Side-chain changes in a minibinder against a phage tail protein

The target is a phage tail protein from Mammaliicoccus.

Target sequence: MLQRAIKKILQDRIPDLEWTVDYRTAQSEFGVVYYEGGYPPDRSDMKSHLMNYQVEIRSQSFDKAANRAFDTYKAIHGIENRIMEVPILEDGRLIRTDKHFIQYIYAESPPIRVGVENDIMTYTINFLALILPYCE

Starting binder sequence: HHHHMTPQERVFVLFLAHFLVAIVNRRFGPEKAAKIRAELLAARRRGLDIDELIRIVARFIEENPENPQINDYMRDLLRGAKEKIDADQ

Predicted starting complex, target first:
Amino acid sequence: MLQRAIKKILQDRIPDLEWTVDYRTAQSEFGVVYYEGGYPPDRSDMKSHLMNYQVEIRSQSFDKAANRAFDTYKAIHGIENRIMEVPILEDGRLIRTDKHFIQYIYAESPPIRVGVENDIMTYTINFLALILPYCE
Amino acid sequence: HHHHMTPQERVFVLFLAHFLVAIVNRRFGPEKAAKIRAELLAARRRGLDIDELIRIVARFIEENPENPQINDYMRDLLRGAKEKIDADQ
Repeated sequence: MLQRAIKKILQDRIPDLEWTVDYRTAQSEFGVVYYEGGYPPDRSDMKSHLMNYQVEIRSQSFDKAANRAFDTYKAIHGIENRIMEVPILEDGRLIRTDKHFIQYIYAESPPIRVGVENDIMTYTINFLALILPYCE
Repeated sequence: HHHHMTPQERVFVLFLAHFLVAIVNRRFGPEKAAKIRAELLAARRRGLDIDELIRIVARFIEENPENPQINDYMRDLLRGAKEKIDADQ
């Protein structure tokens, strides 16, 4: 589950938004990384995983929402051959940190303007990641 | 006449194939995604390379012109992918 690692990259690059994984807050200025699901392993390679993630960007500043959505796209699209550390939590407690080899992460499109609700503009970007288990 | 694919190139082309099916599913719907997925699976049995992937997607775009922005994105992405593969030759 790579969403915490993706969130860390985005939080480091886009520190003026509040970042969460898998849930929204009441904040008007936030980003959230969702795990949306995966595809079954290829029958010839039972260890690789194709995983979908969505990033949601929201701001009351419409220009900021657009700009941060494109910053998100640029930060993640085209990541190749990277080892990512994923914290594994249970009840908010760190149990261990897993490593994953990320062979590719590509955006499925440039940012999509979802629209305005309660004076808050929302953009989304969807990513597909090819993830291999990391063996020490 | 095709170049021999490296293992890294084979993985990249297979990733792009899955990636393009995911785009089609989200932007054109599951019926069209199933159709292109079946075509890509058949091509995979023949040793799918980047040139065949480009041809399959070009045909899909010709048959489905209603989303020009996403069609252009797919074209541009595949053009960049081919340039990357060719540069490694």

All structures here are predicted, and every effect on binding is a computational judgment of the modelled interface, not a measurement.

What happens with alanine in place of Phe15 in the binder's first helix and histidine in place of Ile70 in its fourth?

Result: The calculation strongly disfavors this variant. Phe15 nestles among the target's Leu50, Tyr104, Tyr106, Leu128 and Leu130, while Ile70 rests against target Ser109. The variant cannot be placed reliably, perhaps because alanine leaves that hydrophobic patch unfilled, though either change could contribute. The starting design remains the parent sequence, which is replaced only when a variant is favored over it.

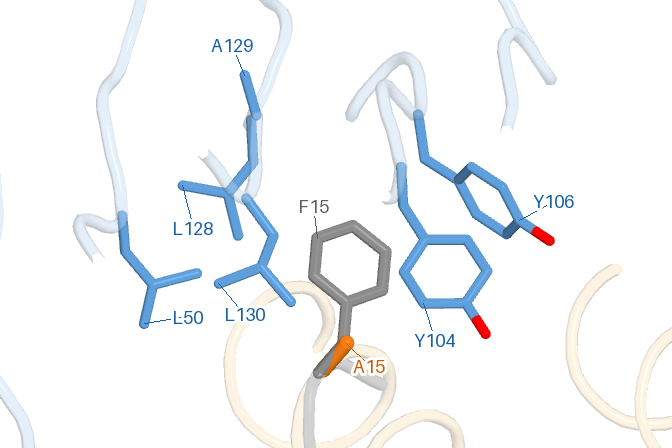
Alanine (new, orange) in place of Phe15 (old, gray), overlaid on the parent pose, with target Leu50, Tyr104, Tyr106, Leu128 and Leu130 in blue. Only one of the repeated predictions is pictured each time, with dashes for its possible hydrogen bonds; the discussion ignores those that don't recur across predictions.

How does the binder fare with asparagine in place of Arg27 and histidine in place of Tyr73?

Result: The pair is disfavored. Arg27, in helix 1, only grazes target Ser109 and Ile112. The binder's Tyr73, in helix 4, lies against the target's Tyr73, Glu108, Ser109 and Pro110 and hydrogen-bonds to its Ala107 backbone. Histidine may be too short to do this, but the variant's contacts are uncertain.

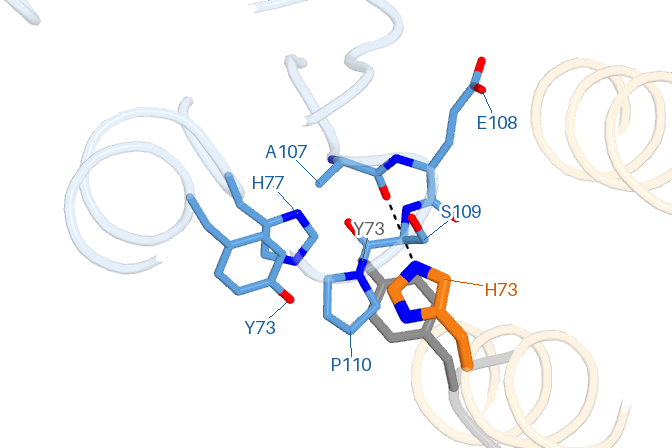
Histidine in place of binder Tyr73, near target Tyr73 and Ala107 to Pro110.

What does tyrosine in place of Phe19, in helix 1, do?

Result: It is heavily disfavored. Phe19 sits against target Tyr106, Ala107, Glu108 and Leu128, and with one added hydroxyl no dependable pose emerges. The site may lack room or a hydrogen-bond partner for that group.

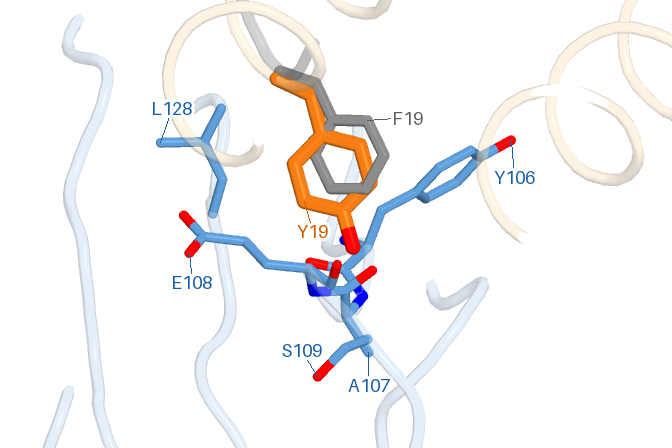
Tyrosine in place of Phe19, overlaid on the parent pose beside target Tyr106, Ala107, Glu108 and Leu128.

What about tyrosine in place of Phe12 together with lysine in place of Phe19?

Result: These helix 1 changes are strongly disfavored. Phe12 normally meets target Tyr104 and Tyr106, but the variant has no clear placement. Lysine would put a charge where the Phe19 ring fits, a plausible cost that cannot be separated from the change at position 12.

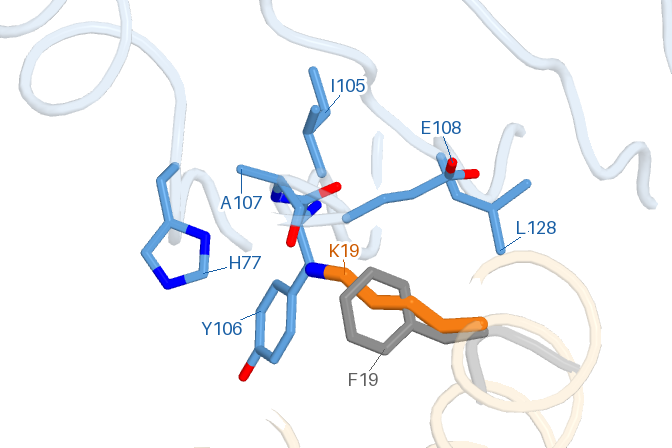
Lysine in place of Phe19, overlaid on the parent pose near target Tyr106, Glu108 and Leu128.

How does alanine in place of Ile61, in helix 3, compare?

Result: The calculation is essentially indifferent, and the parent sequence stays. Neither residue keeps contact with the target, which probably explains the tolerance.

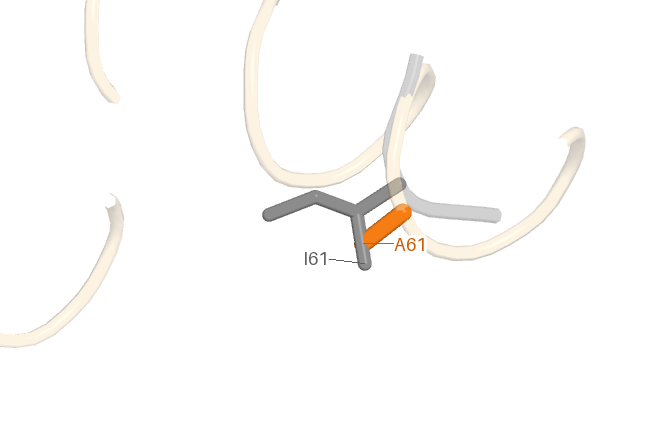
Alanine in place of Ile61, with no target residue near enough to draw.

What follows from leucine in place of Arg26 and tyrosine in place of Leu77?

Result: The variant is disfavored by a wide margin. Arg26, in helix 1, forms salt bridges with target Glu36 and Glu108 and touches Asn126, while Leu77, in helix 4, leans on target Tyr106. The new pose is unreliable, but leucine cannot form salt bridges, and tyrosine may crowd position 77.

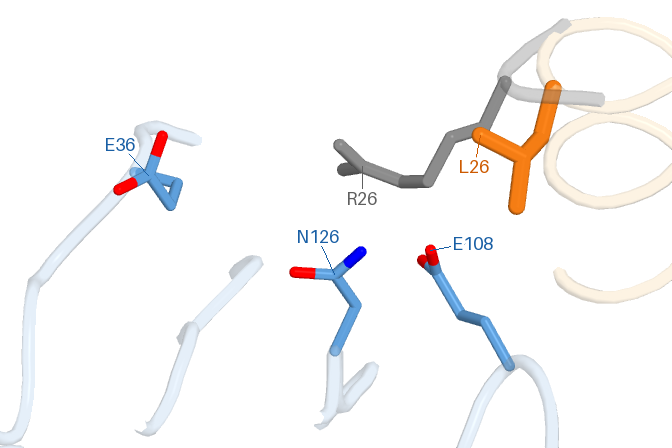
Leucine in place of Arg26, with target Glu36, Glu108 and Asn126.

How does helix 1 take leucine in place of Phe12 and tyrosine in place of Ala22?

Result: The calculation disfavors the combination. Leucine gives up the ring facing target Tyr104 and Tyr106, and tyrosine adds bulk where Ala22 just brushes target Tyr39 and Glu108. Either could explain why the binder's placement becomes uncertain.

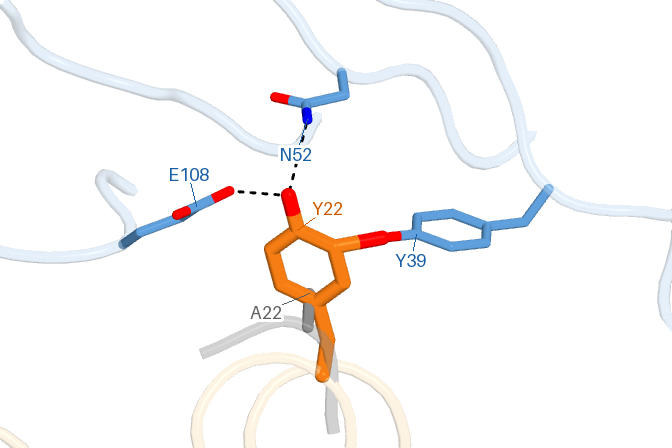
Tyrosine in place of Ala22, with target Tyr39, Asn52 and Glu108.

What is the effect of glutamate in place of Leu41 and aspartate in place of Ile70?

Result: This variant is favored and becomes the parent sequence. Position 41, in helix 2, has no lasting target contact before or after, and position 70 loses its contact with target Ser109. The contacts do not explain the gain.

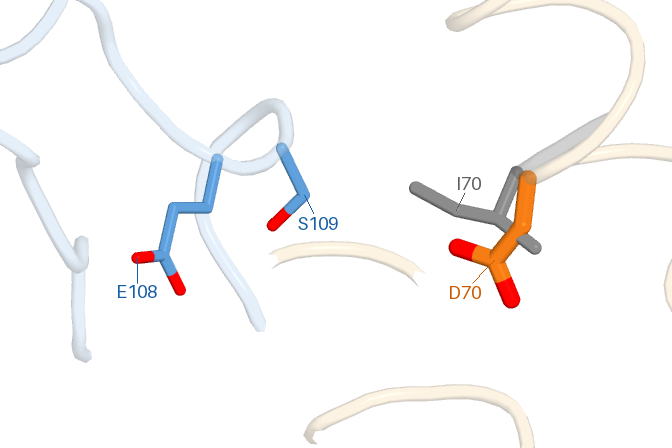
Aspartate in place of Ile70, near target Glu108 and Ser109.

What happens with isoleucine back in place of Asp70?

Result: It is neither favored nor disfavored, so the parent sequence keeps Asp70. Contact with target Ser109 returns without evident benefit, suggesting that Glu41 supplies the preceding gain.

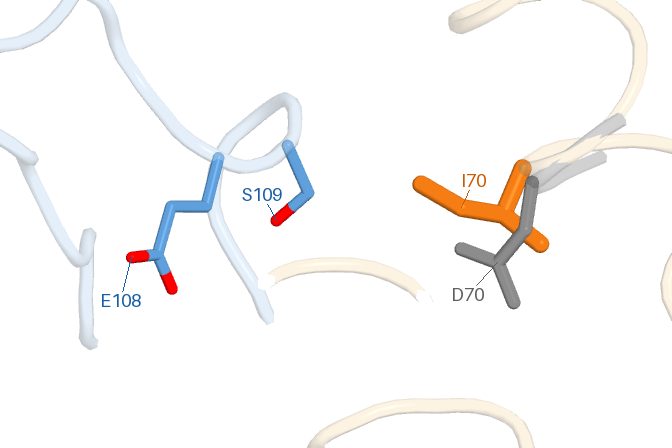
Isoleucine in place of Asp70, near target Glu108 and Ser109.

How does asparagine in place of Phe15 fare?

Result: The calculation strongly disfavors it. A small polar amide probably cannot cover the target's leucines and tyrosines as the ring does, and no trustworthy pose remains. This single change points to Phe15 as an anchor.

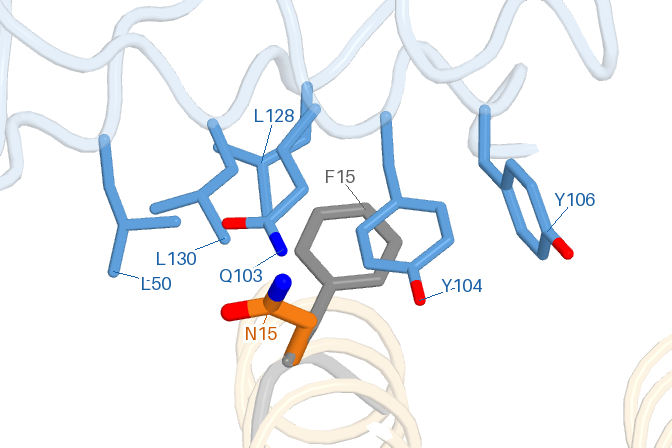
Asparagine in place of Phe15, overlaid on the parent pose among target Leu50, Tyr104, Tyr106, Leu128 and Leu130.

What does alanine in place of Arg26 do?

Result: It is sharply disfavored. Alanine loses the salt bridges to target Glu36 and Glu108 and the contact with Asn126. Binder His18 gains contact with target Pro41, including a backbone hydrogen bond, but this apparently cannot make up for the lost charge pairing.

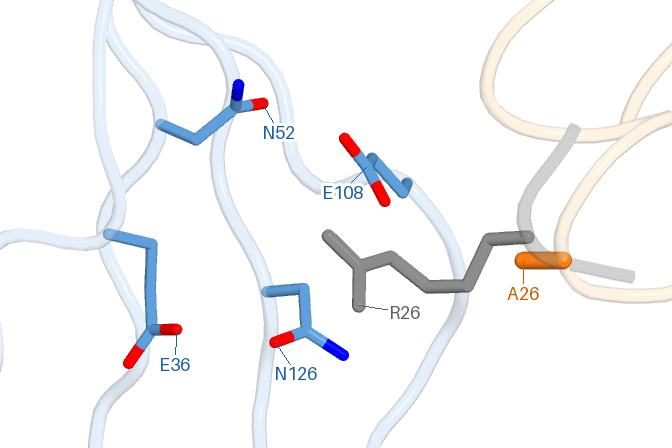
Alanine in place of Arg26, with target Glu36, Glu108 and Asn126.

What about isoleucine in place of Phe12 with glutamine in place of Ala22?

Result: Together they are heavily disfavored, and the binder's position is left in doubt. Again an aromatic ring leaves target Tyr104 and Tyr106 while a larger residue arrives near target Tyr39, so the two possible costs remain entangled.

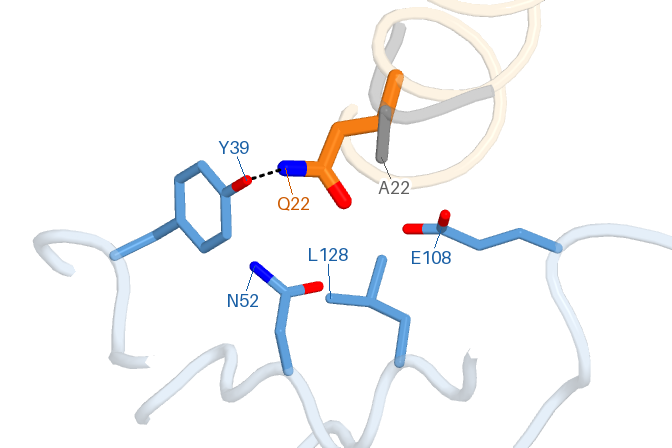
Glutamine in place of Ala22, with target Tyr39, Asn52 and Glu108.

How does helix 4 take methionine in place of Leu77 and tyrosine in place of Lys84?

Result: The calculation disfavors this variant by a large margin. Tyrosine cannot reproduce the salt bridge from Lys84 to target Glu80, and flexible methionine may fit target Tyr106 less snugly than leucine. No reliable pose is available to check either idea.

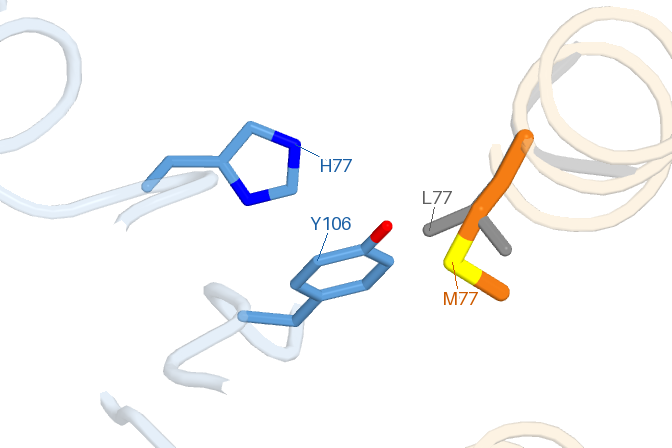
Methionine in place of Leu77, overlaid on the parent pose beside target His77 and Tyr106.

What comes of phenylalanine in place of Leu16 and arginine in place of Phe19?

Result: The pair is strongly disfavored. Both original helix 1 residues touch target Tyr106, whereas the variant's contacts are unresolved. Arginine may suit the Phe19 site poorly because of its charge and length, though extra bulk at position 16 could also matter.

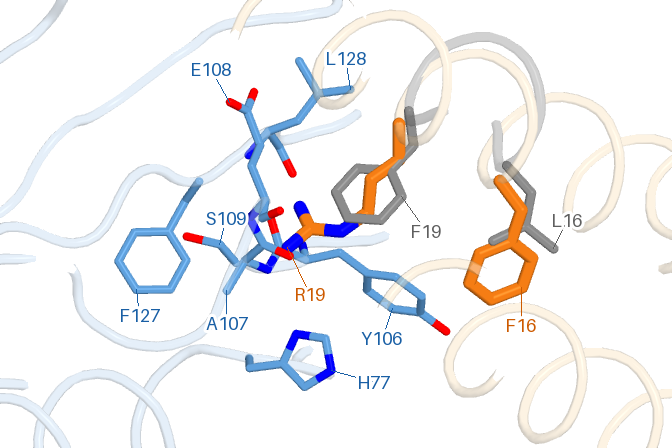
Phenylalanine in place of Leu16 and arginine in place of Phe19, overlaid on the parent pose near target Tyr106, Glu108 and Leu128.

What does glutamate in place of Arg45, in helix 2, do?

Result: The calculation strongly favors it, and Glu45 joins the parent sequence. Arg45 has no persistent target contact, but Glu45 forms a salt bridge with target Arg43, and binder Glu41 now does too. Reversing the charge probably makes this helix a better match for that positive loop residue, even though binder Arg44 also ends up close to it.

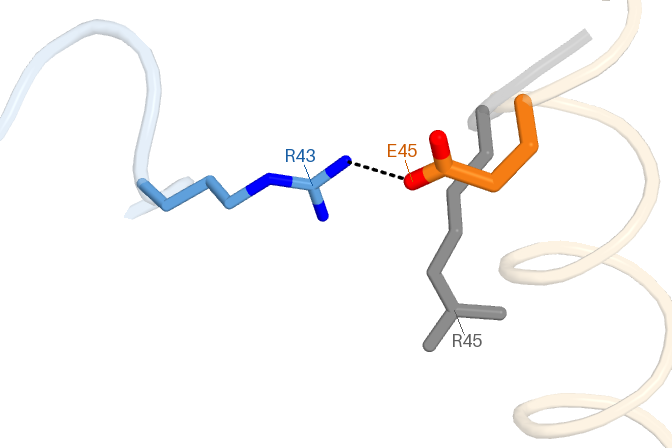
Glutamate in place of Arg45, with target Arg43.

How does the binder fare with tryptophan in place of Phe19 and isoleucine in place of Tyr73?

Result: This variant is heavily disfavored. Tryptophan hydrogen-bonds to the target's Ala107 backbone but loses the packing of Phe19. Isoleucine keeps contact with target Ser109 and Pro110 while losing Ala107 and Glu108, and binder Leu77 parts from target Tyr106. The new hydrogen bond seems a poor trade for the lost fit.

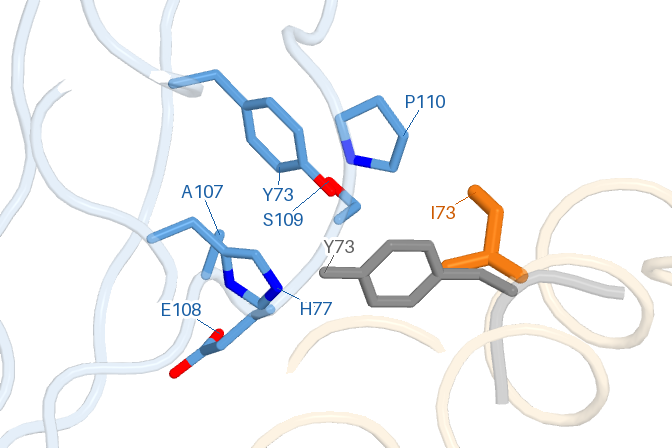
Isoleucine in place of binder Tyr73, near target Tyr73 and Ala107 to Pro110.

What follows from tyrosine in place of Arg27 and isoleucine in place of Asp70?

Result: The variant is favored, and both changes are kept. Where Arg27 only skims target Ile112, Tyr27 lies against target Glu108 and Ser109 and hydrogen-bonds to the serine. Binder Tyr73 also gains a hydrogen bond to target Tyr73. Ile70 scarcely reaches Ser109 and makes little difference in an earlier parent sequence, so Tyr27 is the likelier contributor.

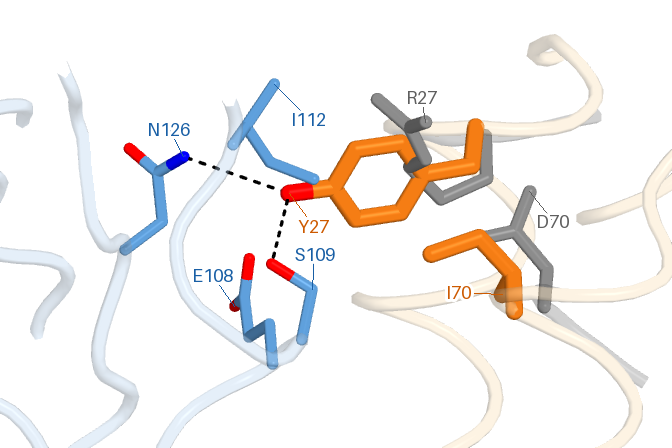
Tyrosine in place of Arg27 and isoleucine in place of Asp70, with target Glu108, Ser109 and Ile112.

What happens with tyrosine in place of both Val11 and Phe15, in helix 1?

Result: The calculation strongly disfavors these changes. Val11 lightly touches target Gln103, Tyr104 and Leu130, at the edge of the patch that Phe15 fills. Bulk at position 11 or a buried hydroxyl at 15 could disturb that fit, but the pose is too uncertain to tell.

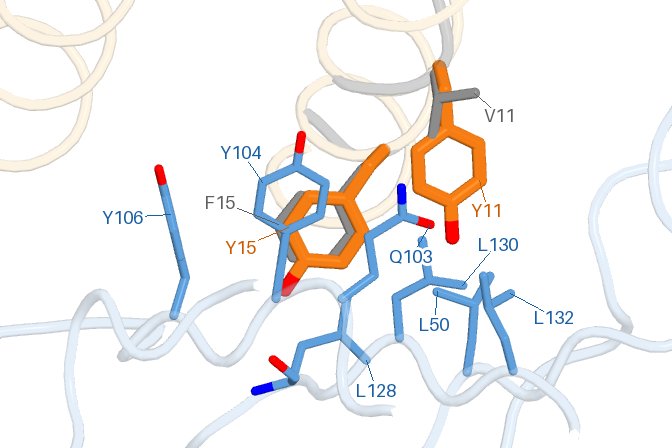
Tyrosine in place of Val11 and Phe15, overlaid on the parent pose near target Leu50, Gln103, Tyr104, Tyr106 and Leu130.

The best design overall has tyrosine in place of Arg27 and glutamate in place of both Leu41 and Arg45, with position 70 back to isoleucine. It is strongly favored over the start, and its interface is predicted with confidence.

Final binder sequence: HHHHMTPQERVFVLFLAHFLVAIVNRYFGPEKAAKIRAELEAARERGLDIDELIRIVARFIEENPENPQINDYMRDLLRGAKEKIDADQ

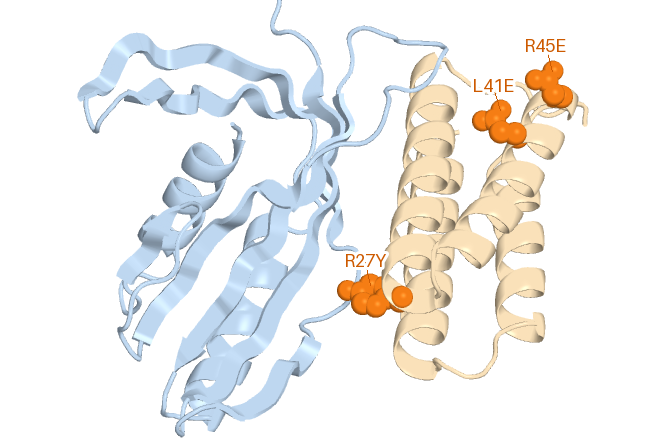
The final complex, with the target pale blue, the binder pale orange and side chains that differ from the start as orange spheres.

The predictions favor a binder whose Phe12, Phe15, Leu16, Phe19 and Leu77 cover the target's strand surface around Tyr104, Tyr106 and Leu128. The evidence is clearest for phenylalanine at 15 and 19, and for Arg26, which pairs with target Glu36 and Glu108. Support for Phe12, Leu16, a small Ala22, Tyr73 at the target's Ala107 backbone, Leu77, and Lys84 opposite target Glu80 comes only from paired changes.

Around this core, the predictions favor tyrosine at 27 beside target Ser109 and acidic residues at 41 and 45 near target Arg43, although only Glu41 retains that salt bridge in the final model. Positions 61 and 70 appear tolerant of the changes tried. The calculation argues against removing the charge at 26, putting a small polar residue at 15, or adding even a hydroxyl at 19.